Target, bacterial 1-deoxy-D-xylulose-5-phosphate synthase: MPSKSSTQSRIIWIECKGDDGIVGPARIGRVTFSKSGKSLYYRGDRFVTLAGQGFKSNYMRVGTHEHYWISRCRKDGRDALYNTDIVIDDEVQEEYWTEIRKKAENVNISCFQATGKTTR

Starting design, a 93-residue minibinder: SLYVDFDWEQYDFEPIIDIINYLQEQIIILRERGYTPDQIAELFKQLLVQMRGKYGHLMTREYIEDQLADFDKGSEEYRILSNALGWYIEEFQ

Computed backbone of the complex, before any changes:
């Protein structure tokens, strides 16, 4: 099936949340959303909205108990809820820097560190 | 005086609408800063008016009702969101 009408792809911030904060590096990658945004797909995994049942998290990876904070990438780069390392997926790296951040001089940066917006 | 300078313009919510995720983010931040659920709902009424200029075409009754339909009705997020978004629907839709 070559297409899903109303499905759109976007560059997104993906932060896995454990019991005491983020688990592993956050990622910037390409995802596709369902029409309502209640499901999304990233690298072959499906995520569904937690709909108010999460703590500092809004999606759960289907088939697991992993909770995530997943949000569109900001123009100013202040995406992180928690202090974290970030890895940018190769396929979105150039577009992230040139189209979202408007910092074309950074197109070769594939990872960095971010200060979180929250502490608990 | 109840005021927050919301930064919604740092996001581009088109072509995929997920304004609800932004509101959830703001709840997390404002609760950590000590605002009550009722205060956040009042702040969100102001925020939704600000966003209406650019995103009113996306903030339809149909979108809002669909987004809230699956929310845990006992959650604090639902209390806040249903208050503010319910007000917005009655005011502008």
């Amino acid at each position: 099936m070559p297409s899903k009408s109303s499905t759109q792809s976007r560059i997104i911030w993906i932060e896995c949340k454990g019991d005491d904060g983020i688990v592993g590096p956050a990622r910037i990658g390409r995802v596709t959303f369902s029409k309502s945004g209640k499901s999304l797909y990233y690298r072959g995994d499906r995520f569904v909205t937690l709909a108010g049942q999460g703590f500092k998290s809004n999606y759960m990876r289907v088939g697991t108990h992993e909770h995530y904070w997943i949000s569109r990438c900001r123009k100013d780069g202040r995406d992180a809820l928690y202090n974290t390392d970030i890895v940018i997926d190769d396929e979105v790296q150039e577009e992230y820097w040139t189209e979202i951040r408007k910092k074309a001089e950074n197109v070769n940066i594939s990872c960095f560190q971010a200060t979180g917006k929250t502490t608990r | 005086s109840l005021y927050v300078d919301f930064d919604w313009e740092q996001y581009d919510f088109e072509p995929i609408i997920d304004i609800i995720n932004y509101l959830q983010e703001q709840i997390i931040i404002l609760r950590e800063r000590g605002y009550t659920p009722d205060q956040i709902a009042e702040l969100f009424k102001q925020l939704l008016v600000q966003m209406r200029g650019k995103y009113g075409h996306l903030m339809t009754r149909e979108y809002i009702e669909d987004q809230l339909a699956d929310f845990d009705k006992g959650s604090e997020e639902y209390r806040i969101l249903s208050n503010a978004l319910g007000w917005y629907i009655e005011e502008f839709q």

The site consisted of strands and loops rich in basic side chains. The binder's N-terminal loop ran along target R72, R74 and K75, while its first helix crossed target W69 and reached K56 and K117. Further along the binder, helix 3 and the loop after it met target K38, A51 and G52. All structures and binding outcomes described here were computed, and none was measured in an experiment.

## Variant 1: Y11Q

In the starting design, Y11 of the binder's N-terminal loop lay against target R72 and R74. Replacing it with glutamine was predicted to be strongly deleterious. Q11 formed a hydrogen bond to R72, but neighboring binder Q10 lost contacts with target R74, K75 and D76. The aromatic ring probably gave the arginines a flat surface and helped hold the loop in place.

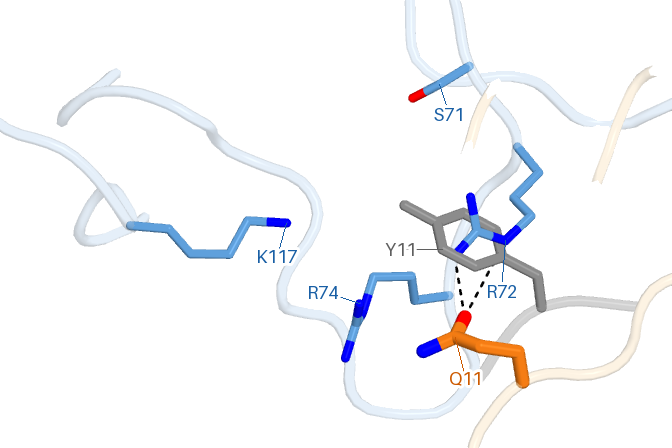
Y11Q beside target R72 and R74, with the old side chain in gray, the new one in orange and target residues in blue. The close-ups each come from a single predicted structure, whose polar contacts are dashed; the text follows the consensus of the predictions, so the two can differ.

## Variant 2: E25R

This mutation reversed the charge of binder E25, a helix 1 residue that rested on target W69 and formed a salt bridge with K117. Predicted binding was greatly reduced. The arginine still touched W69 and reached target L81 and the D79 backbone, but it put a positive charge near K117. Trading attraction for repulsion likely outweighed the added contacts.

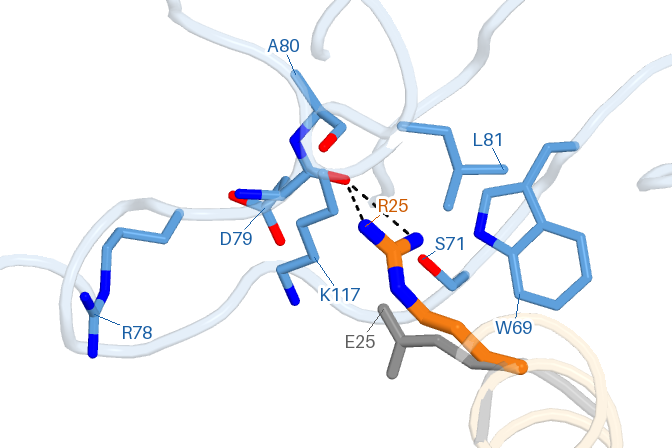
E25R with target W69, D79, L81 and K117.

## Variant 3: E32Q

Further along helix 1, binder E32 paired with target K56, touched T118 and hydrogen-bonded to T119. Its neutral counterpart, glutamine, was expected to hurt badly. The variant could not be placed reliably on the target, so its contacts were unknown. Since the two side chains are similar in shape, the missing charge was a plausible cause.

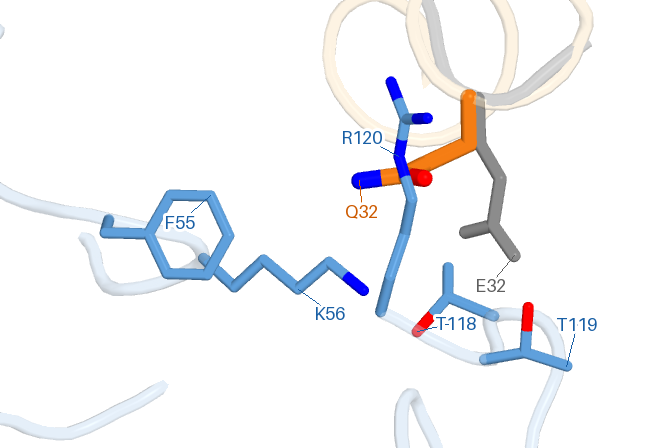
E32Q laid onto the earlier design's pose, near target K56, T118 and T119.

## Variant 4: D7W

Tryptophan replaced binder D7, whose carboxylate linked the N-terminal loop to target R74 through a salt bridge. The mutation was predicted to be very harmful, and no dependable bound structure emerged. Either the loss of the acid or the bulk of the indole ring could have been responsible.

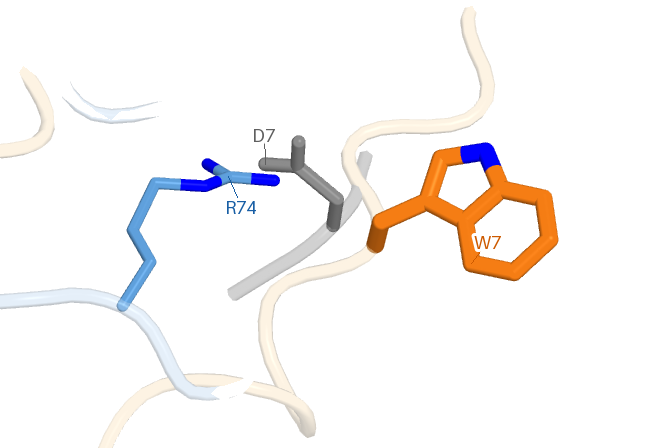
D7W superimposed on the earlier design's pose, with target R74.

## Variant 5: E25D

Binder E25, in contact with target W69 and K117, was shortened by one methylene with its charge intact. Predicted binding fell sharply, and the starting design remained the current lead. D25 kept the same partners, and the binder's N-terminal loop even gained interactions with target R10, R74 and K75, while binder S75 left target G52. These contacts did not explain so large a loss.

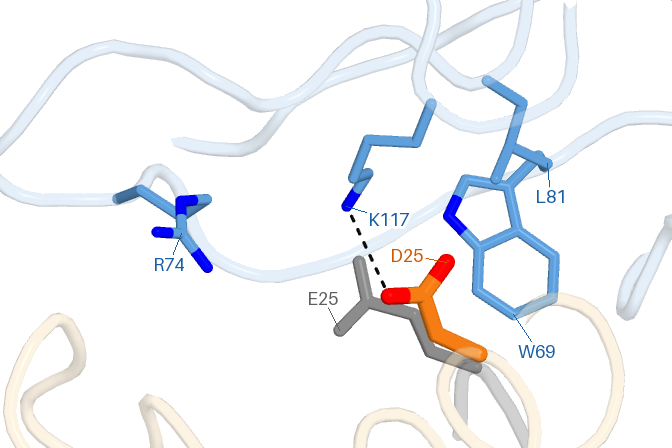
E25D among target W69, R74, L81 and K117.

## Variant 6: F71Y

In the loop after helix 3, binder F71 sat against target A51 and G52. Adding a hydroxyl to make tyrosine was predicted to be beneficial, and this variant became the current lead. Y71 covered the same residues without a new hydrogen bond to the target, so the source of the gain was unclear. A more polar ring edge may simply have suited this loop position.

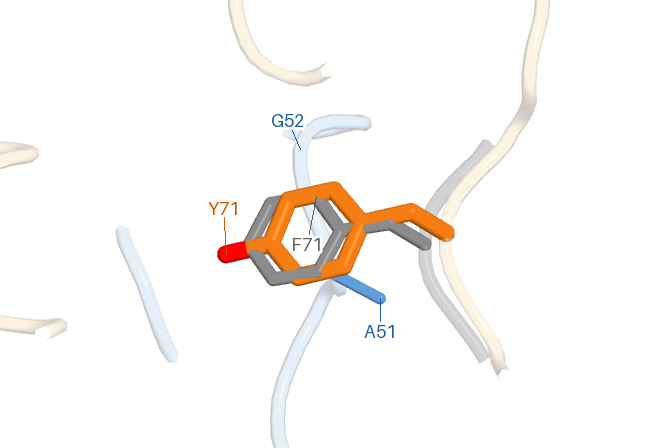
F71Y against target A51 and G52.

## Variant 7: D72N

The next binder residue, D72, touched target Q53 in the current lead. Changing it to asparagine reduced predicted binding, and the mutation was dropped. N72 retained Q53 and added contact with target G52 and a main-chain hydrogen bond to A51, none of which accounted for the decline. Removing a negative charge may have weakened attraction to this basic target.

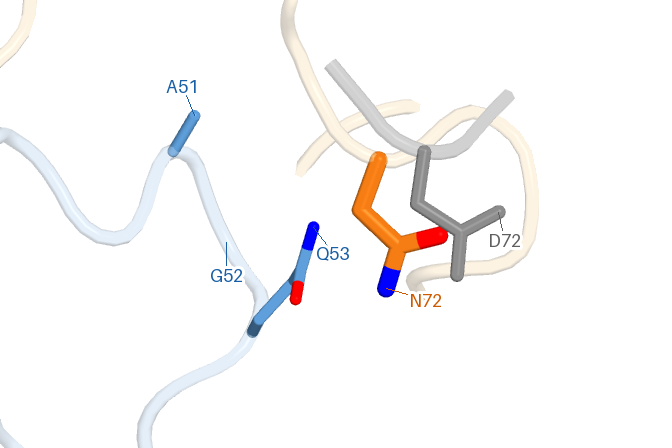
D72N next to target A51, G52 and Q53.

## Variant 8: I17R

Near the start of helix 1, binder I17 leaned on target F33 and G37. Arginine here was predicted to be neutral and was not adopted. It only grazed target K35 and S36, while binder I16 took up contact with F33 and the binder E14 backbone bonded to target R10 and R72. Those adjustments may have made up for the lost isoleucine packing.

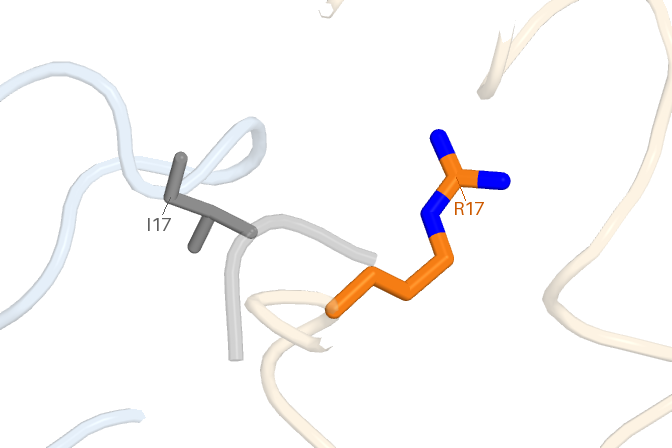
I17R with the old binder laid onto the new pose and no target residue close enough to draw.

## Variant 9: E77K

Binder E77, in helix 4, lay against target G52. With lysine in its place, predicted binding improved, making F71Y+E77K the current lead. K77 stayed against G52 and hydrogen-bonded to the target backbone at G52 and G54. Lysine can donate to backbone carbonyls as glutamate cannot, which probably outweighed the loss of contact between binder I28 and target W69 and between binder D72 and target Q53.

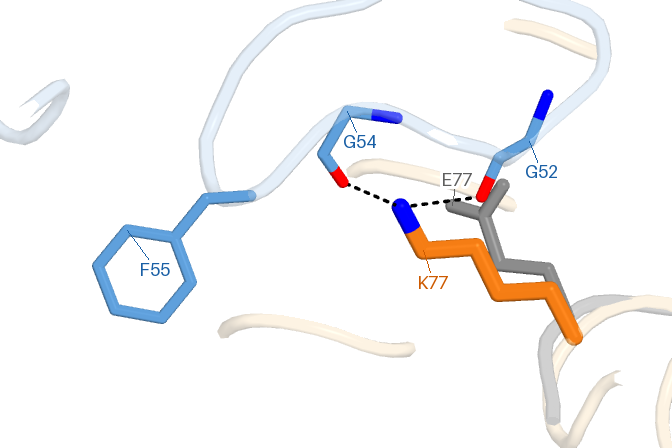
E77K beside target G52, G54 and F55.

## Variant 10: D7L

Binder D7, still paired with target R74, was changed to leucine. This was expected to hurt severely. L7 found no stable partner, and binder Q10, Y11 and D12 lost polar interactions with target R74 and K75. Because leucine and the much larger tryptophan both fared poorly, the missing carboxylate seemed a better explanation than bulk alone.

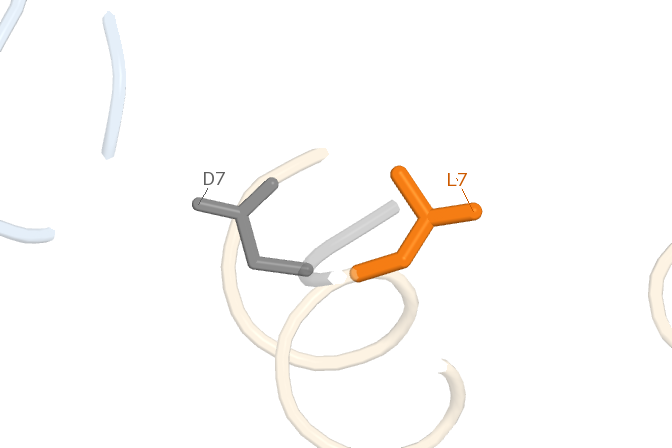
L7 of the D7L variant with the old binder overlaid on the new pose and no target residue within drawing distance.

## Variant 11: E32D

In the current lead, binder E32 formed a salt bridge with target K56 and a hydrogen bond with Y82. Shortening it to aspartate left predicted binding essentially unchanged, so glutamate stayed. D32 preserved those interactions and added a hydrogen bond to target T118. Set beside E32Q, this suggested that charge mattered more than reach here.

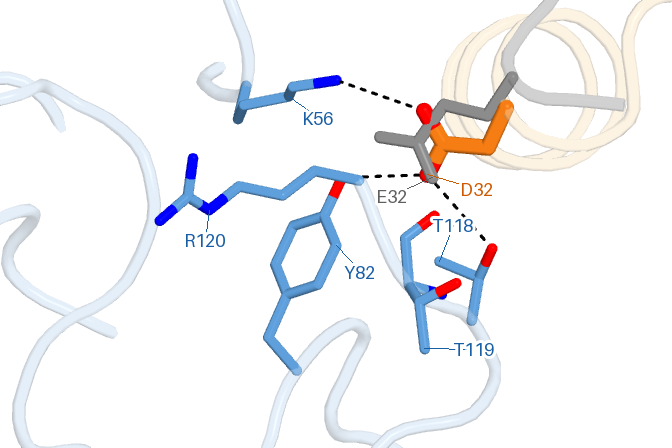
E32D with target K56, Y82 and T118.

## Variant 12: I17R

Arginine again replaced binder I17, this time in the F71Y+E77K background, where the isoleucine touched target G37. It was now predicted to be highly deleterious. R17 hydrogen-bonded to the G37 backbone, but binder D12, I29 and E32 lost interactions with target K75, L81 and Y82, respectively. Accommodating the arginine may have shifted the whole binder. A mutation that had looked harmless before E77K thus did not carry over to the new background.

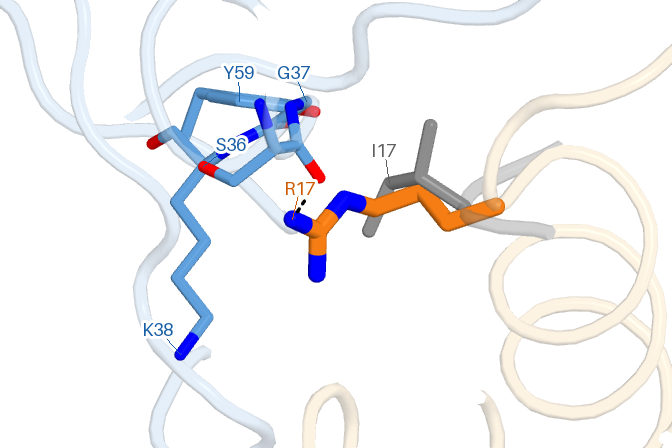
I17R near target S36, G37, K38 and Y59.

## Variant 13: Y71L

Leucine replaced binder Y71, whose ring covered target A51 and G52. The change was predicted to be harmful, and tyrosine was retained. L71 reached only A51, and binder D66 and Q67 lost hydrogen bonds to target K38 and S36, despite some gains elsewhere. A flat ring probably fitted the exposed backbone at glycine better than a branched side chain did.

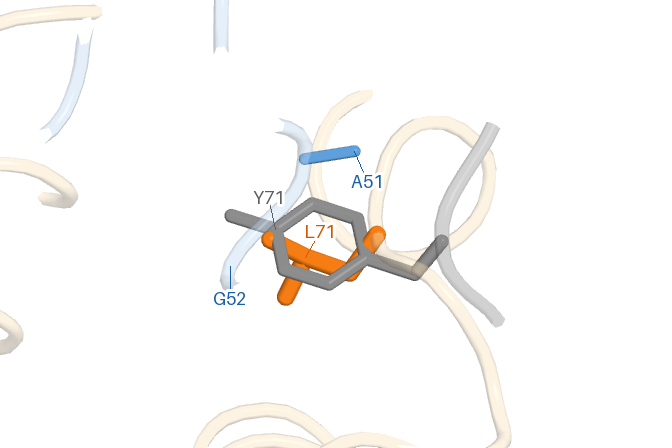
Y71L facing target A51 and G52.

## Variant 14: E32A

Truncating binder E32 to alanine removed the group that engaged target K56 and Y82. Predicted binding was reduced, and the current lead stood. A32 made only faint contact with target T118. The result supported a preference for an acid here, although it left open why glutamine had cost more in the starting design.

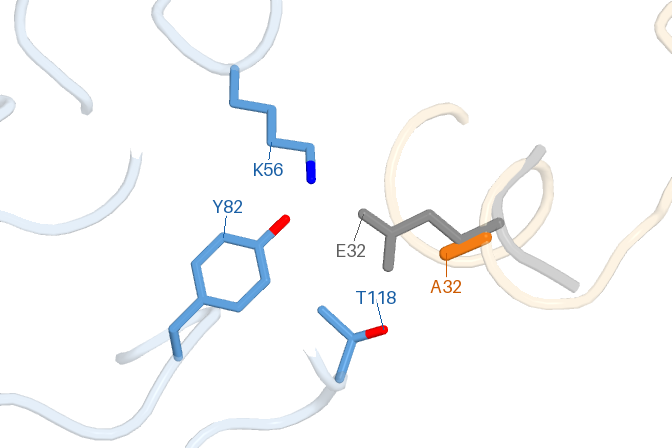
E32A shown with target K56, Y82 and T118.

## Variant 15: Q24N

Binder Q24, in helix 1, rested against target W69. The shorter asparagine was predicted to be harmless but offered no advantage, and it was not kept. N24 just brushed target G52 and W69, while binder I28 regained contact with W69. That may have compensated, or Q24 may have contributed little to begin with.

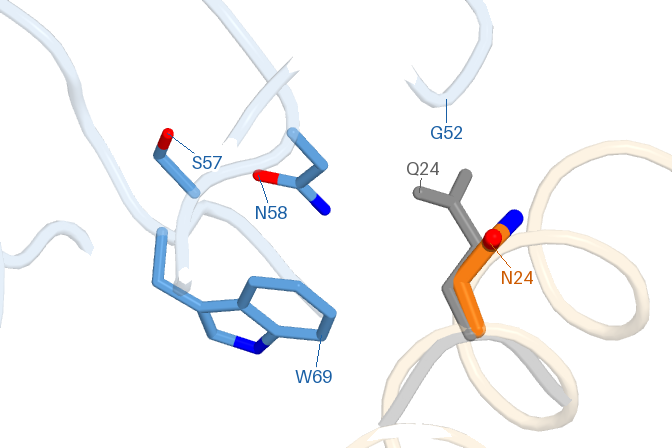
Q24N among target G52, S57, N58 and W69.

## Variant 16: Q10N

In the N-terminal loop, binder Q10 lay along target R74 and D76 and hydrogen-bonded to the backbones of K75 and D76. Asparagine made no appreciable difference to predicted binding, so Q10 remained. N10 lost the hydrogen bond to D76 but kept the packing and the main-chain pairing with K75, which were probably the more useful interactions.

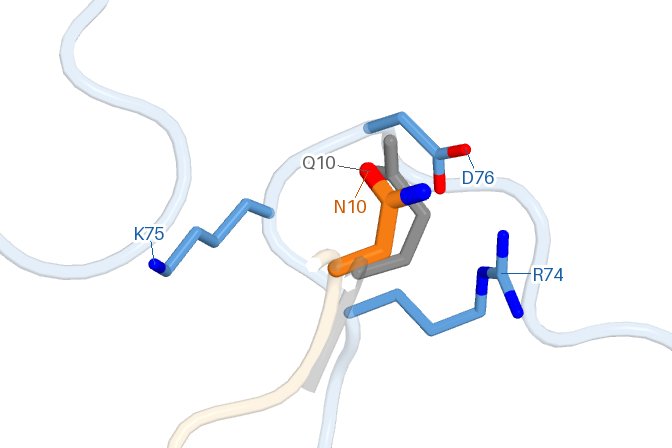
Q10N alongside target R74, K75 and D76.

## Variant 17: P15S

Just before helix 1, binder P15 contacted target R10. Serine was expected neither to help nor to hurt, and it was not carried forward. S15 scarcely reached R10, suggesting that the interface depended little on either the packing or the rigidity of the proline.

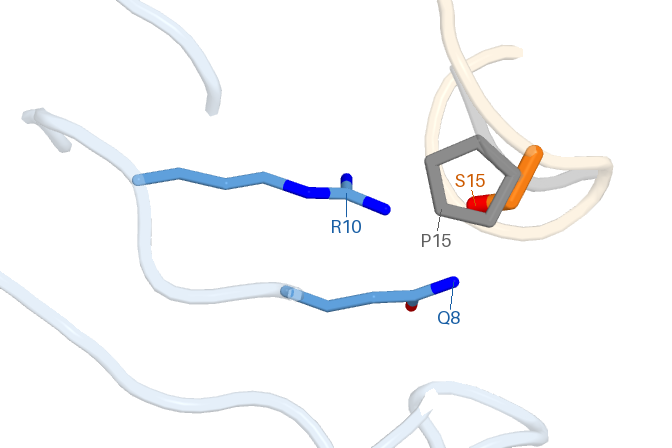
P15S near target Q8 and R10.

## Variant 18: E9Q

Binder E9, in the N-terminal loop, used its backbone to hydrogen-bond with target K75. Converting it to glutamine was predicted to be neutral, leaving the current lead in place. Q9 made the same bond. Unlike D7, this acid formed no salt bridge with the target, which likely made its charge dispensable.

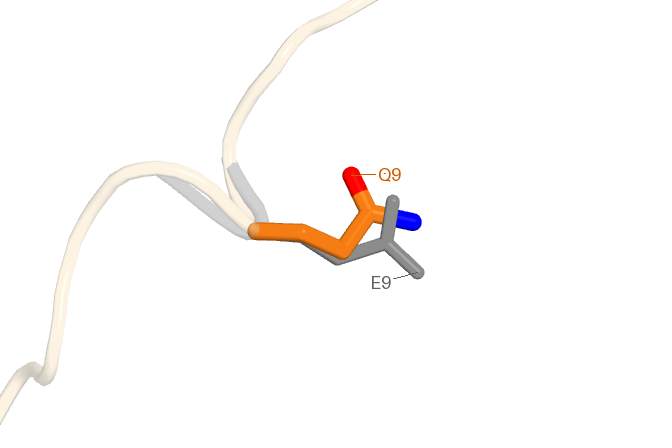
E9Q, with no target residue near enough to be shown.

## The final design

The best design overall was F71Y+E77K: SLYVDFDWEQYDFEPIIDIINYLQEQIIILRERGYTPDQIAELFKQLLVQMRGKYGHLMTREYIEDQLADYDKGSEKYRILSNALGWYIEEFQ

Its predicted binding was greatly improved over the starting design, and its interface was modelled with confidence.

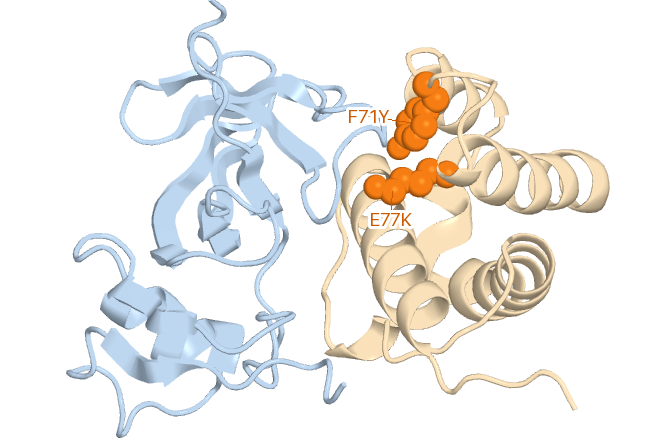
The final complex, with the target in pale blue, the binder in pale orange and the F71Y+E77K side chains as orange spheres.

## What the target wanted from a binder

The predictions favored acids placed directly opposite the target's basic residues: binder D7 at R74, E25 at K117 and E32 at K56. Position 32 accepted either acid, whereas position 25, which also lay on target W69, preferred glutamate over even aspartate. Aromatic rings were favored at binder position 11, against target R72 and R74, and at position 71, over target A51 and G52, where tyrosine did best. Lysine was preferred to glutamate at binder position 77, where it could bond to the backbone of target G52 and G54.

Binder positions 9, 10, 15 and 24 each tolerated the one substitution tried. The predictions argued against removing the acids at 7, 25, 32 or 72, shortening E25, replacing the rings at 11 or 71 with nonaromatic side chains, and combining R17 with K77 in the binder. Extra contacts alone were a poor guide, since several variants gained them while predicted binding fell.